# Changing the binding loops of a nanobody against a clostridial DUF4258 protein

The target was a DUF4258 domain-containing protein from Clostridia, and the sequence used may represent a single domain. The site examined here lay largely on strands bearing Ile33, Leu41, Tyr43, Leu62 and His67. Around them were helical Val27 and Cys28 and loop residues including Met1, Pro30, Asp39 and Asp65.

Target sequence: MKLRFTAHAEKQLIERKLDKKLVGETVCNPERIIPQGQDVLIYQKVYKETGKEYLLRVAVKLSGDSHVVLTAYKTSKIKKYGGDKS

Starting nanobody, 126 residues: QVQLVESGGGLVQAGGSLRLSCAVSGRTFRLLLTGWFRQAPGKEREFVATIRWSSGSPLYADSVKGRFTISRDTAKNMVFLQMNSLKIEDTALYYCAVVVAPSLDQFRNPRFAIYWGQGTQVTVSS

Computed backbone of the complex, before any changes:
């Protein structure tokens, strides 16, 4: 798998203080992948930070044999995005 | 978006054969794996087989190796599951699915099946 980041994604990771390695790990080993339409997939995984859980969500577009990261963010609203599958 | 339509299920005697078909439509599915999962009553969905569109390389669950064959027709955007030597324990609802899995063994996990068909019932009787 080939992983790339758009310039916009790179800027957003810095602005949101997201670890690029952690984003890459989420794309390589996600807990769930949710189709978002228009060939965009959301790769997501729950992480713990200082005893609290958050969901890291990474928007990815498939382009050739590459996974292109479009954006990423973390949220505490884990159930909203299916992070707790029942 | 990807759509999956299964067909070919039915009632068959043990030792018999069935061929399942899955019509796949939409964009980018050729970069992904397509395959089959099944769910018996009271059990969780389990992996059966996948095929990579680009190479035609198949992977099978141990329980079906040597009996089931997965194939694809790239011109018709179809995936097939030839099921031979059917056993009563093969009775299940069979789902066609598109799988996105970046590493080994992840494509066996139903969580990485991102598009699902409605399923086709296979019932094997004695």
């Amino acid at each position: 798998m080939k992983l790339r980041f758009t310039a916009h994604a790179e800027k957003q990771l810095i602005e949101r203080k997201l670890d690029k390695k952690l984003v890459g790990e989420t794309v390589c080993n996600p807990e769930r992948i949710i189709p978002q339409g228009q060939d965009v997939l959301i790769y997501q995984k729950v992480y713990k930070e200082t005893g609290k859980e958050y969901l890291l969500r990474v928007a990815v577009k498939l382009s050739g044999d590459s996974h292109v990261v479009l954006t990423a963010y973390k949220t505490s609203k884990i159930k909203k995005y299916g992070g707790d599958k029942s | 978006q990807v759509q999956l339509v299964e067909s070919g299920g039915g009632l068959v005697q043990a030792g018999g054969s069935l061929r399942l078909s899955c019509a796949v439509s939409g964009r980018t599915f050729r970069l992904l794996l397509t395959g089959w999962f099944r769910q018996a009553p009271g059990k969780e969905r389990e992996f059966v087989a996948t095929i990579r569109w680009s190479s035609g390389s198949p992977l099978y669950a141990d329980s079906v190796k040597g009996r089931f064959t997965i194939s694809r027709d790239t011109a018709k955007n179809m995936v097939f599951l030839q099921m031979n030597s059917l056993k009563i324990e093969d009775t299940a609802l069979y789902y066609c699915a598109v799988v996105v899995a970046p590493s080994l063994d992840q494509f066996r996990n139903p969580r990485f099946a991102i598009y699902w068909g409605q399923g086709t019932q296979v019932t094997v009787s004695s």

All structures and binding outcomes below came from computational prediction, not from measurement. Residues are numbered sequentially along each chain, without an antibody numbering scheme. Each trial was compared with the parent, the best design up to that point. The starting nanobody had no reliable placement on the target.

## Trial 1: P102N/F112K

Two nonpolar CDR3 residues, Pro102 and Phe112, became polar, and neither had assignable contacts beforehand. The variant ranked worse and was dropped. It also lacked a dependable pose, leaving no structural explanation.

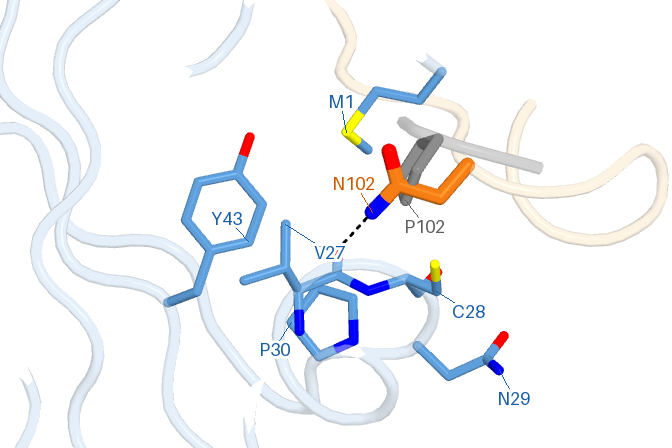
P102N is shown near target Val27, Cys28 and Tyr43, with the old side chain gray, the new one orange and target residues blue. The close-ups each come from a single predicted structure, whose polar contacts are dashed; the text goes by what most predictions agree on, which may be fewer bonds.

## Trial 2: V100M/I114S

In CDR3 of the still unplaced parent, Val100 became a longer methionine and Ile114 a small, polar serine. The pair was expected to reduce affinity and was discarded. No credible interface emerged to show why.

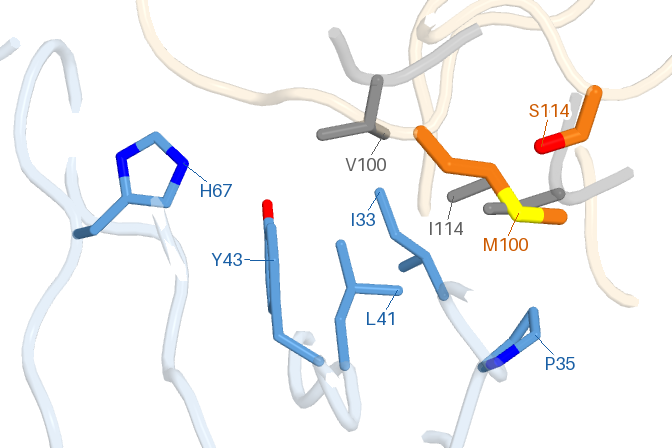
V100M and I114S are shown with target Ile33, Pro35 and Leu41.

## Trial 3: L32Y

Tyrosine replaced CDR1 Leu32, whose contacts were unknown. The ranking stayed about level, so the parent was retained. The added ring did not settle the nanobody on the target.

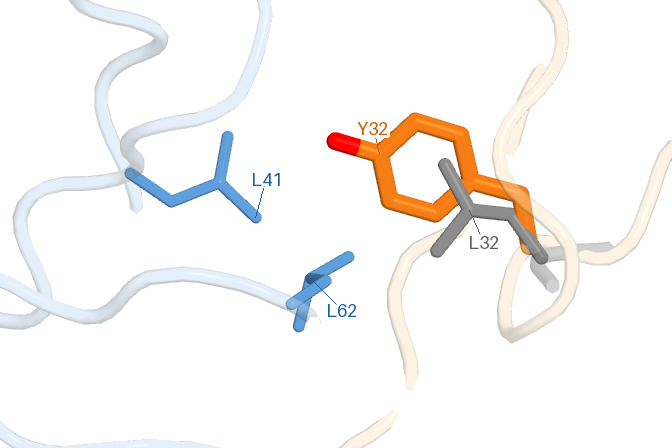
L32Y is shown beside target Leu41 and Leu62.

## Trial 4: L31A/R111Y

This trial shortened CDR1 Leu31 and exchanged the charge of CDR3 Arg111 for an aromatic ring, again with no established contacts. The result was inferior by the score and was set aside. Its placement remained too uncertain to interpret.

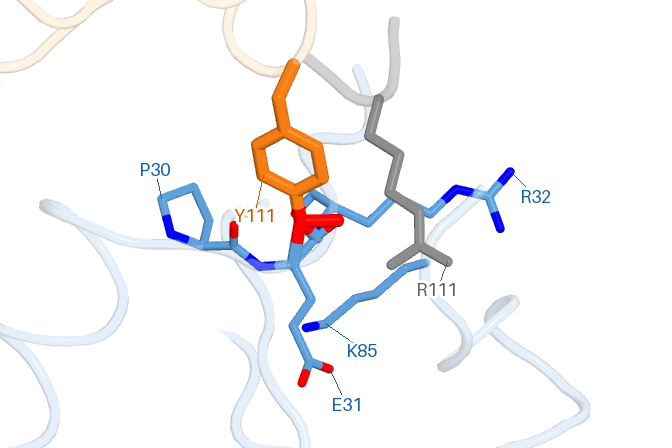
R111Y is shown with target Pro30, Glu31 and Arg32.

## Trial 5: V100P/F112Y/I114Y/Y115F

Four CDR3 residues without known partners changed together, adding a proline and redistributing rings and hydroxyls. The combination ranked worse and was not kept. With no trustworthy pose, none of the four could be singled out.

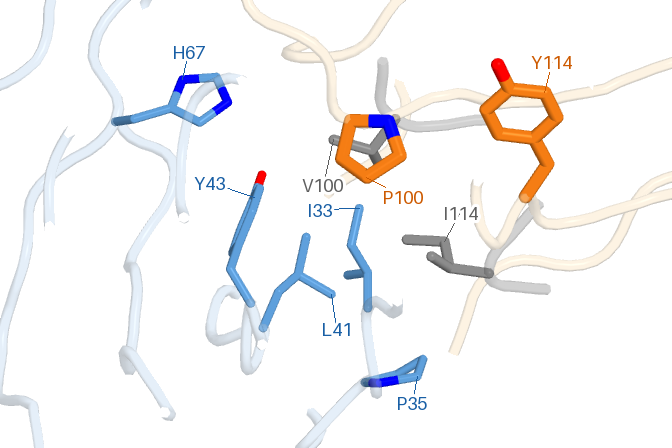
V100P and I114Y are shown near target Ile33, Pro35 and Leu41.

## Trial 6: F29N/L33A/T34V/S103L

Phe29, Leu33 and Thr34 in and around CDR1 changed along with CDR3 Ser103, all without assigned contacts. The set was expected to enhance affinity and became the parent.

A defined pose now appeared. Binder Asn29 hydrogen-bonded to target Asp39 and rested against Leu62, while binder Leu103 lay against target Met1. Ala33 and Val34 made no lasting contact. A polar anchor and added hydrophobic surface may have fixed the two loops, although the four changes were not separated.

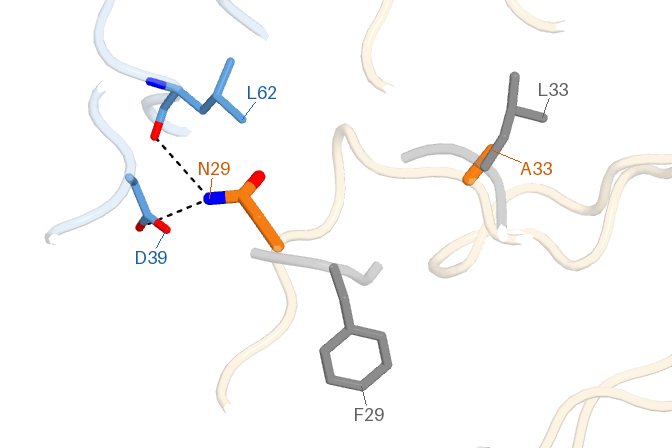
F29N and L33A are shown with target Asp39 and Leu62.

## Trial 7: A101N

CDR3 Ala101, which only grazed target His67, became asparagine. Predicted affinity was essentially unchanged, and the parent stayed. Asn101 brushed target Met1 and His67, while binder Leu31 lost contact with target Ser66 and binder Pro102 with target Cys28. The amide apparently found no useful partner.

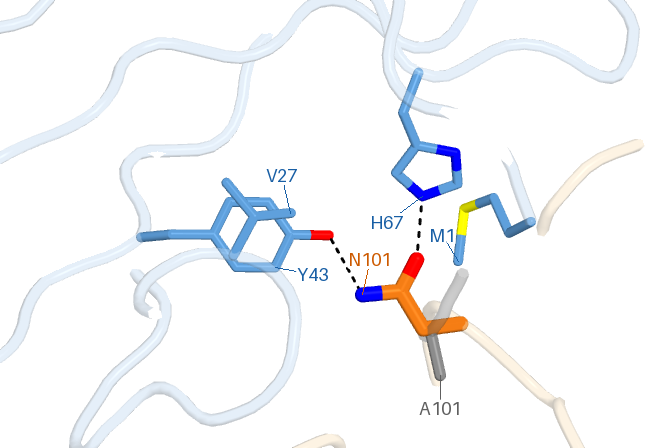
A101N is shown near target Met1 and His67.

## Trial 8: R111K/F112N

In CDR3, Arg111 hydrogen-bonded to target Asn29, and Phe112 covered target Pro30 and Ile33. Replacing them with lysine and asparagine gave a design that ranked worse and was dropped. The pose became unreliable. Removing a ring from a nonpolar patch was a plausible cause, but lysine's different hydrogen-bonding geometry could also have mattered.

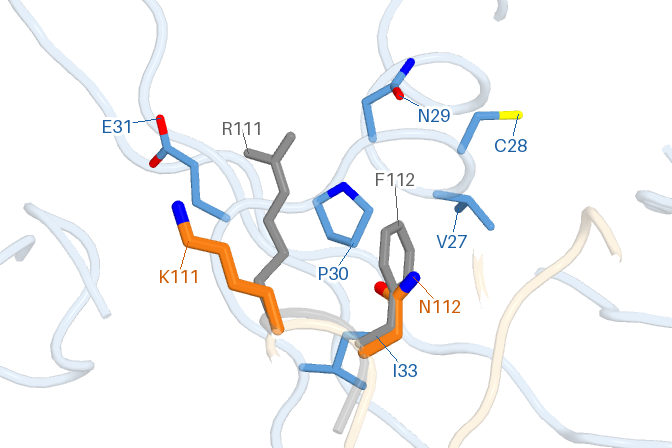
R111K and F112N are shown with target Asn29, Pro30 and Ile33.

## Trial 9: R27Y/R30L/F112P/I114A

CDR1 Arg27 and Arg30 formed salt bridges with target Asp39 and Asp65, respectively, and Arg30 also touched Gly64. In CDR3, Phe112 lay on target Pro30 and Ile33, and Ile114 on Ile33 and Pro35. Changing all four was expected to reduce affinity greatly, and the parent stood. No dependable pose survived, probably because charge pairing and hydrophobic coverage were removed at once.

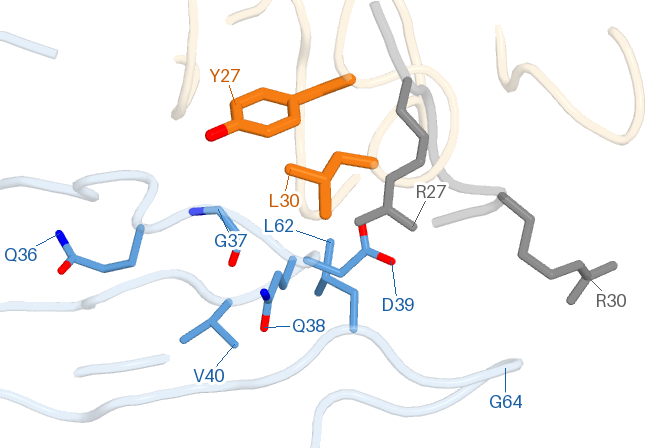
R30L and R27Y are shown near target Asp39 and Gly64, with the variant laid onto the parent's pose.

## Trial 10: L32Y

Tyrosine was tried again at CDR1 position 32, where leucine now made only glancing contact with target Leu62. This design ranked far better and became the parent.

Tyr32 packed against Leu62, and binder Ile114 shifted from target Pro35 to Leu41. The larger ring probably filled space that leucine had left open. The same change had been neutral in trial 3, suggesting that it needed an already positioned loop.

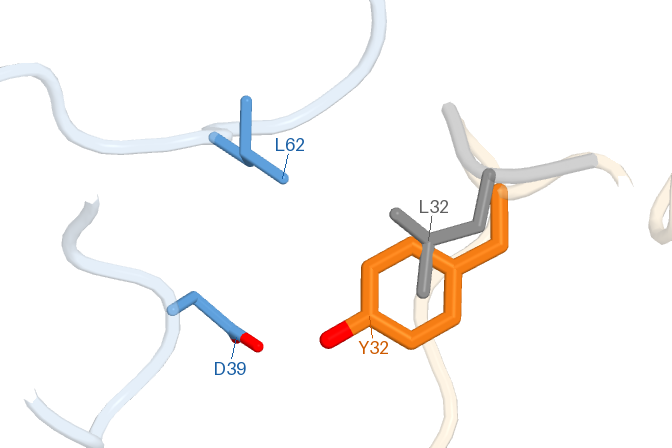
L32Y is shown with target Asp39 and Leu62.

## Trial 11: R27V/Q106Y/R111I/Y115W

CDR1 Arg27 now only skimmed target Gln38 and Asp39. In CDR3, Gln106 hydrogen-bonded to the target's Cys28 backbone, Arg111 bonded to its Pro30 backbone and touched Pro30 and Glu31, and Tyr115 rested on Pro35. The variant with all four replaced was far inferior by the score and was discarded.

Tyr106, Ile111 and Trp115 still touched those target residues, but both backbone bonds vanished and Val27 had no steady partner. Binder Asn29 lost its bond to target Asp39, Arg30 its bridge to Asp65, and Leu31 its contact with Leu62. New contacts from binder Thr28 to target Asp39 and Ile114 to Pro35 apparently could not offset the lost polar network.

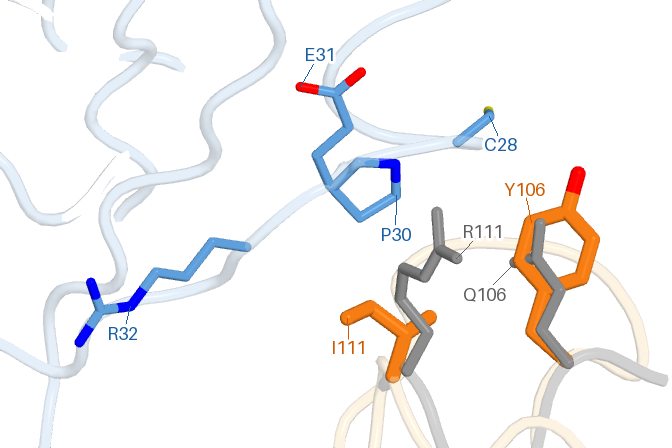
R111I and Q106Y are shown with target Cys28, Pro30 and Glu31.

## Trial 12: V100P/P102H

In CDR3, Val100 touched target Leu41 and Leu62, and Pro102 touched Met1 and Cys28. They became proline and histidine. The pair ranked better and was carried forward.

Pro100 sat on target Ile33 and Leu41. His102 fitted among target Met1, Val27, Tyr43 and His67 and hydrogen-bonded to Tyr43. Binder Leu31 gained target His67, and Leu103 gained Cys28 and Pro30, while binder Gln106 and Phe112 lost their Cys28 contacts. Histidine's polar ring seemed suited to this mixed surface, and proline may have stiffened the loop, but neither was tested alone.

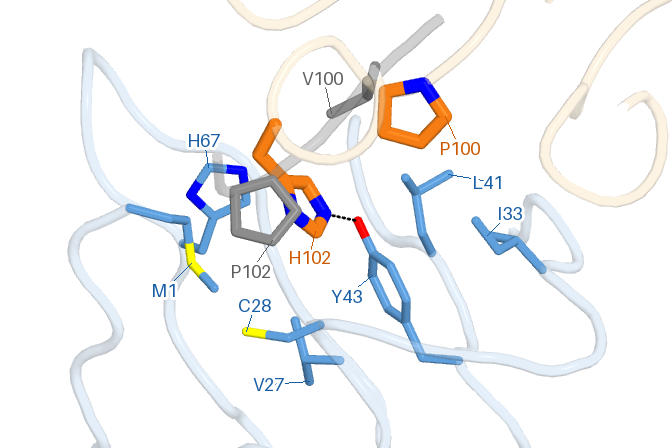
P102H and V100P are shown with target Val27, Ile33, Leu41, Tyr43 and His67.

## Trial 13: L103I/F112Y

Two conservative CDR3 changes involved Leu103, lying on target Cys28 and Pro30, and Phe112, lying on Pro30 and Ile33. The design was superior by the score and became the parent.

Ile103 contacted target Pro30 and Ile33. Tyr112 kept the earlier packing and added a hydrogen bond to the Pro30 backbone. Binder Arg27 settled against target Asp39, while Arg111 lost its bonds to target Asn29 and Pro30. Either a closer fit or the new bond could have explained the gain.

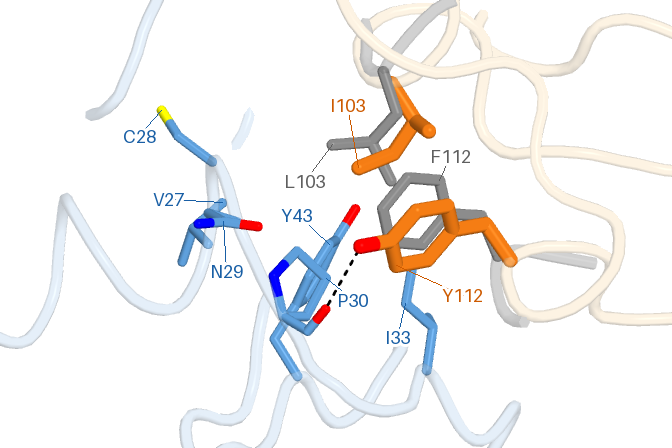
L103I and F112Y are shown with target Cys28, Pro30 and Ile33.

## Trial 14: Y112F

This change removed the hydroxyl from CDR3 Tyr112, which covered target Pro30 and Ile33 and bonded to the Pro30 backbone. The two designs ranked about equally, and tyrosine was retained. Phe112 lost the bond but touched Pro30, Glu31 and Ile33. The hydroxyl therefore seemed dispensable, pointing to L103I as the likelier source of the previous gain.

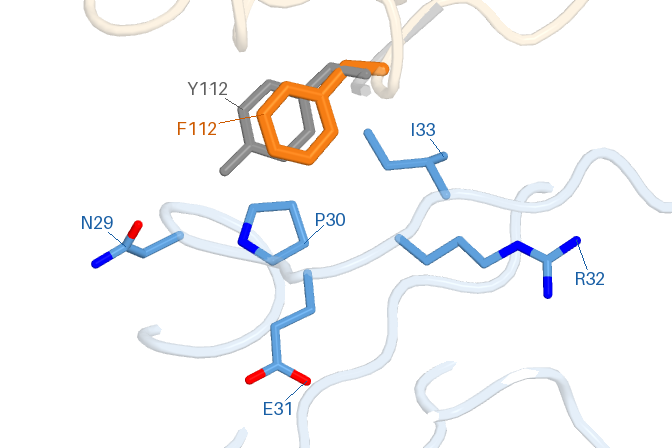
Y112F is shown with target Pro30, Glu31 and Ile33.

## Trial 15: Y112T/Y115I

Smaller, branched residues replaced two CDR3 rings: Tyr112, on target Pro30 and Ile33, and Tyr115, on Pro35. A large reduction in affinity was expected, and the parent stayed.

Thr112 kept both neighbors without the backbone bond, and Ile115 made no persistent contact. Binder Arg27, Asn29 and Arg30 lost packing on target Asp39, Leu62 and Gly64, respectively. Hydrogen bonds appeared from binder Tyr32 to target Asp39 and between the backbones of binder Arg111 and target Ile33. Since losing the position 112 bond had been tolerated, reduced aromatic coverage was the likelier problem.

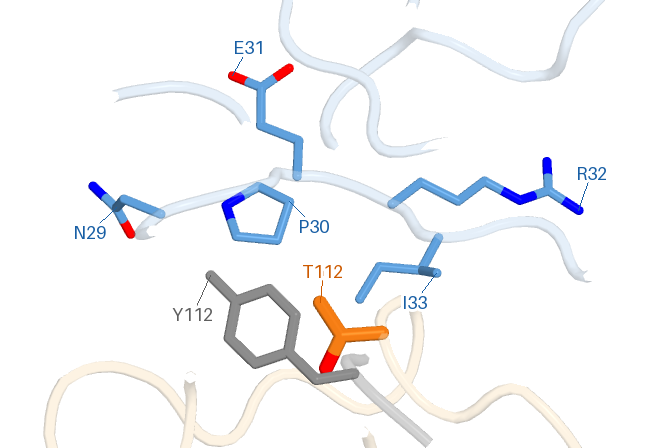
Y112T is shown with target Pro30 and Ile33.

## Trial 16: P100F/Y112W

Larger aromatics replaced CDR3 Pro100, on target Ile33 and Leu41, and Tyr112, on Pro30 and Ile33. The variant ranked far worse and was dropped. It could no longer be placed reliably. Crowding around Ile33 or loss of proline's backbone constraint may have been responsible.

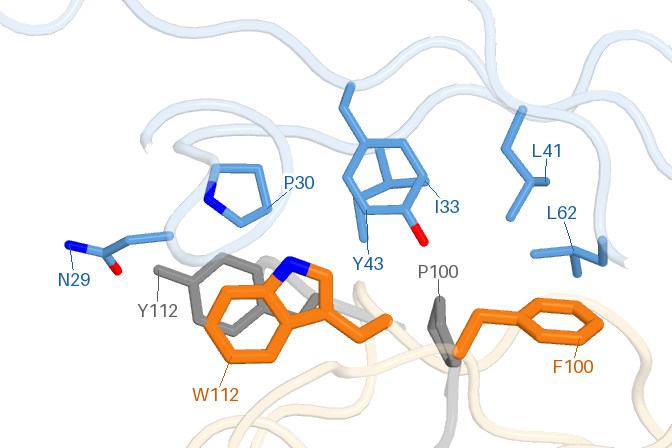
Y112W and P100F are shown with target Pro30, Ile33 and Leu41.

## Trial 17: N29Q/Y32R

In CDR1, Asn29 hydrogen-bonded to target Asp39 and the Leu62 backbone, and both it and Tyr32 leaned on Leu62. Substituting glutamine and arginine was expected to reduce affinity sharply, so the parent was kept. The pose was again uncertain. The longer amide may have missed its partners, or a charged side chain may have suited Leu62 poorly.

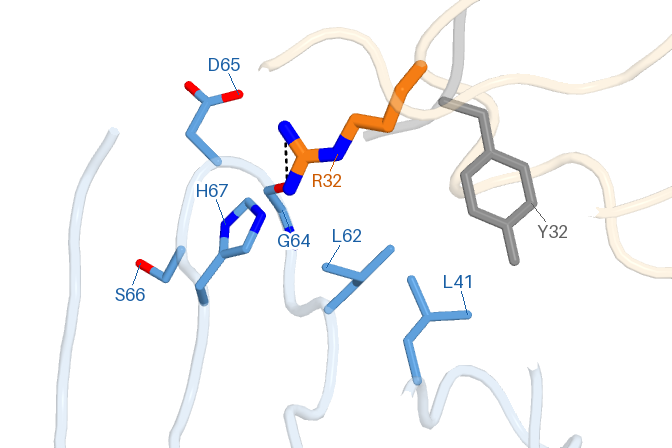
Y32R is shown near target Leu41, Leu62 and Asp65.

## The resulting design

The best design came from trial 13 and carried F29N/L32Y/L33A/T34V/V100P/P102H/S103I/F112Y. It ranked far better than the start and had a confidently predicted interface.

Final sequence: QVQLVESGGGLVQAGGSLRLSCAVSGRTNRLYAVGWFRQAPGKEREFVATIRWSSGSPLYADSVKGRFTISRDTAKNMVFLQMNSLKIEDTALYYCAVVPAHILDQFRNPRYAIYWGQGTQVTVSS

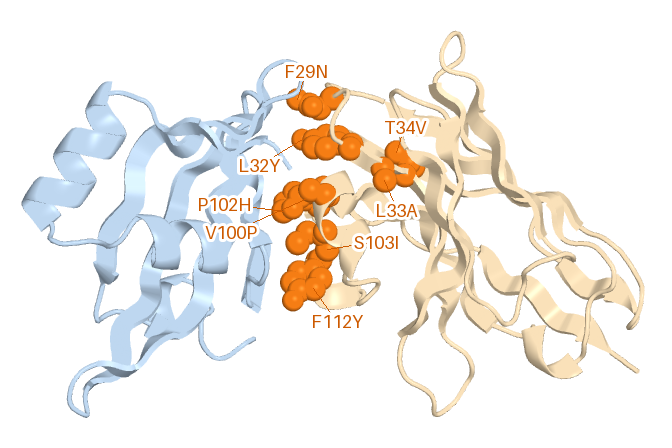
The whole final complex is shown with the target pale blue, the binder pale orange and side chains that differ from the start as orange spheres.

## What this target wants from a binder

In CDR1, the predictions favored positive charges at positions 27 and 30, paired with target Asp39 and Asp65. They also favored a short amide at 29, linking Asp39 to the Leu62 backbone. Binder Leu31 and Tyr32 covered target Leu62, with tyrosine at 32 giving the clearest gain from a single change.

In CDR3, they favored compact proline at 100 against target Ile33 and Leu41, and histidine at 102 bonded to target Tyr43. Target Pro30 and Ile33 were best served by isoleucine at 103 and either tyrosine or phenylalanine at 112. Binder Ile114 and Tyr115 extended the coverage to target Pro35, while Phe107 touched target Asn29.

The predictions disfavored designs that removed the CDR1 arginines, shrank the rings at 112 and 115, enlarged positions 100 and 112, or paired glutamine at 29 with arginine at 32. Those changes were made in groups, so the cautions apply most firmly to the combinations tried.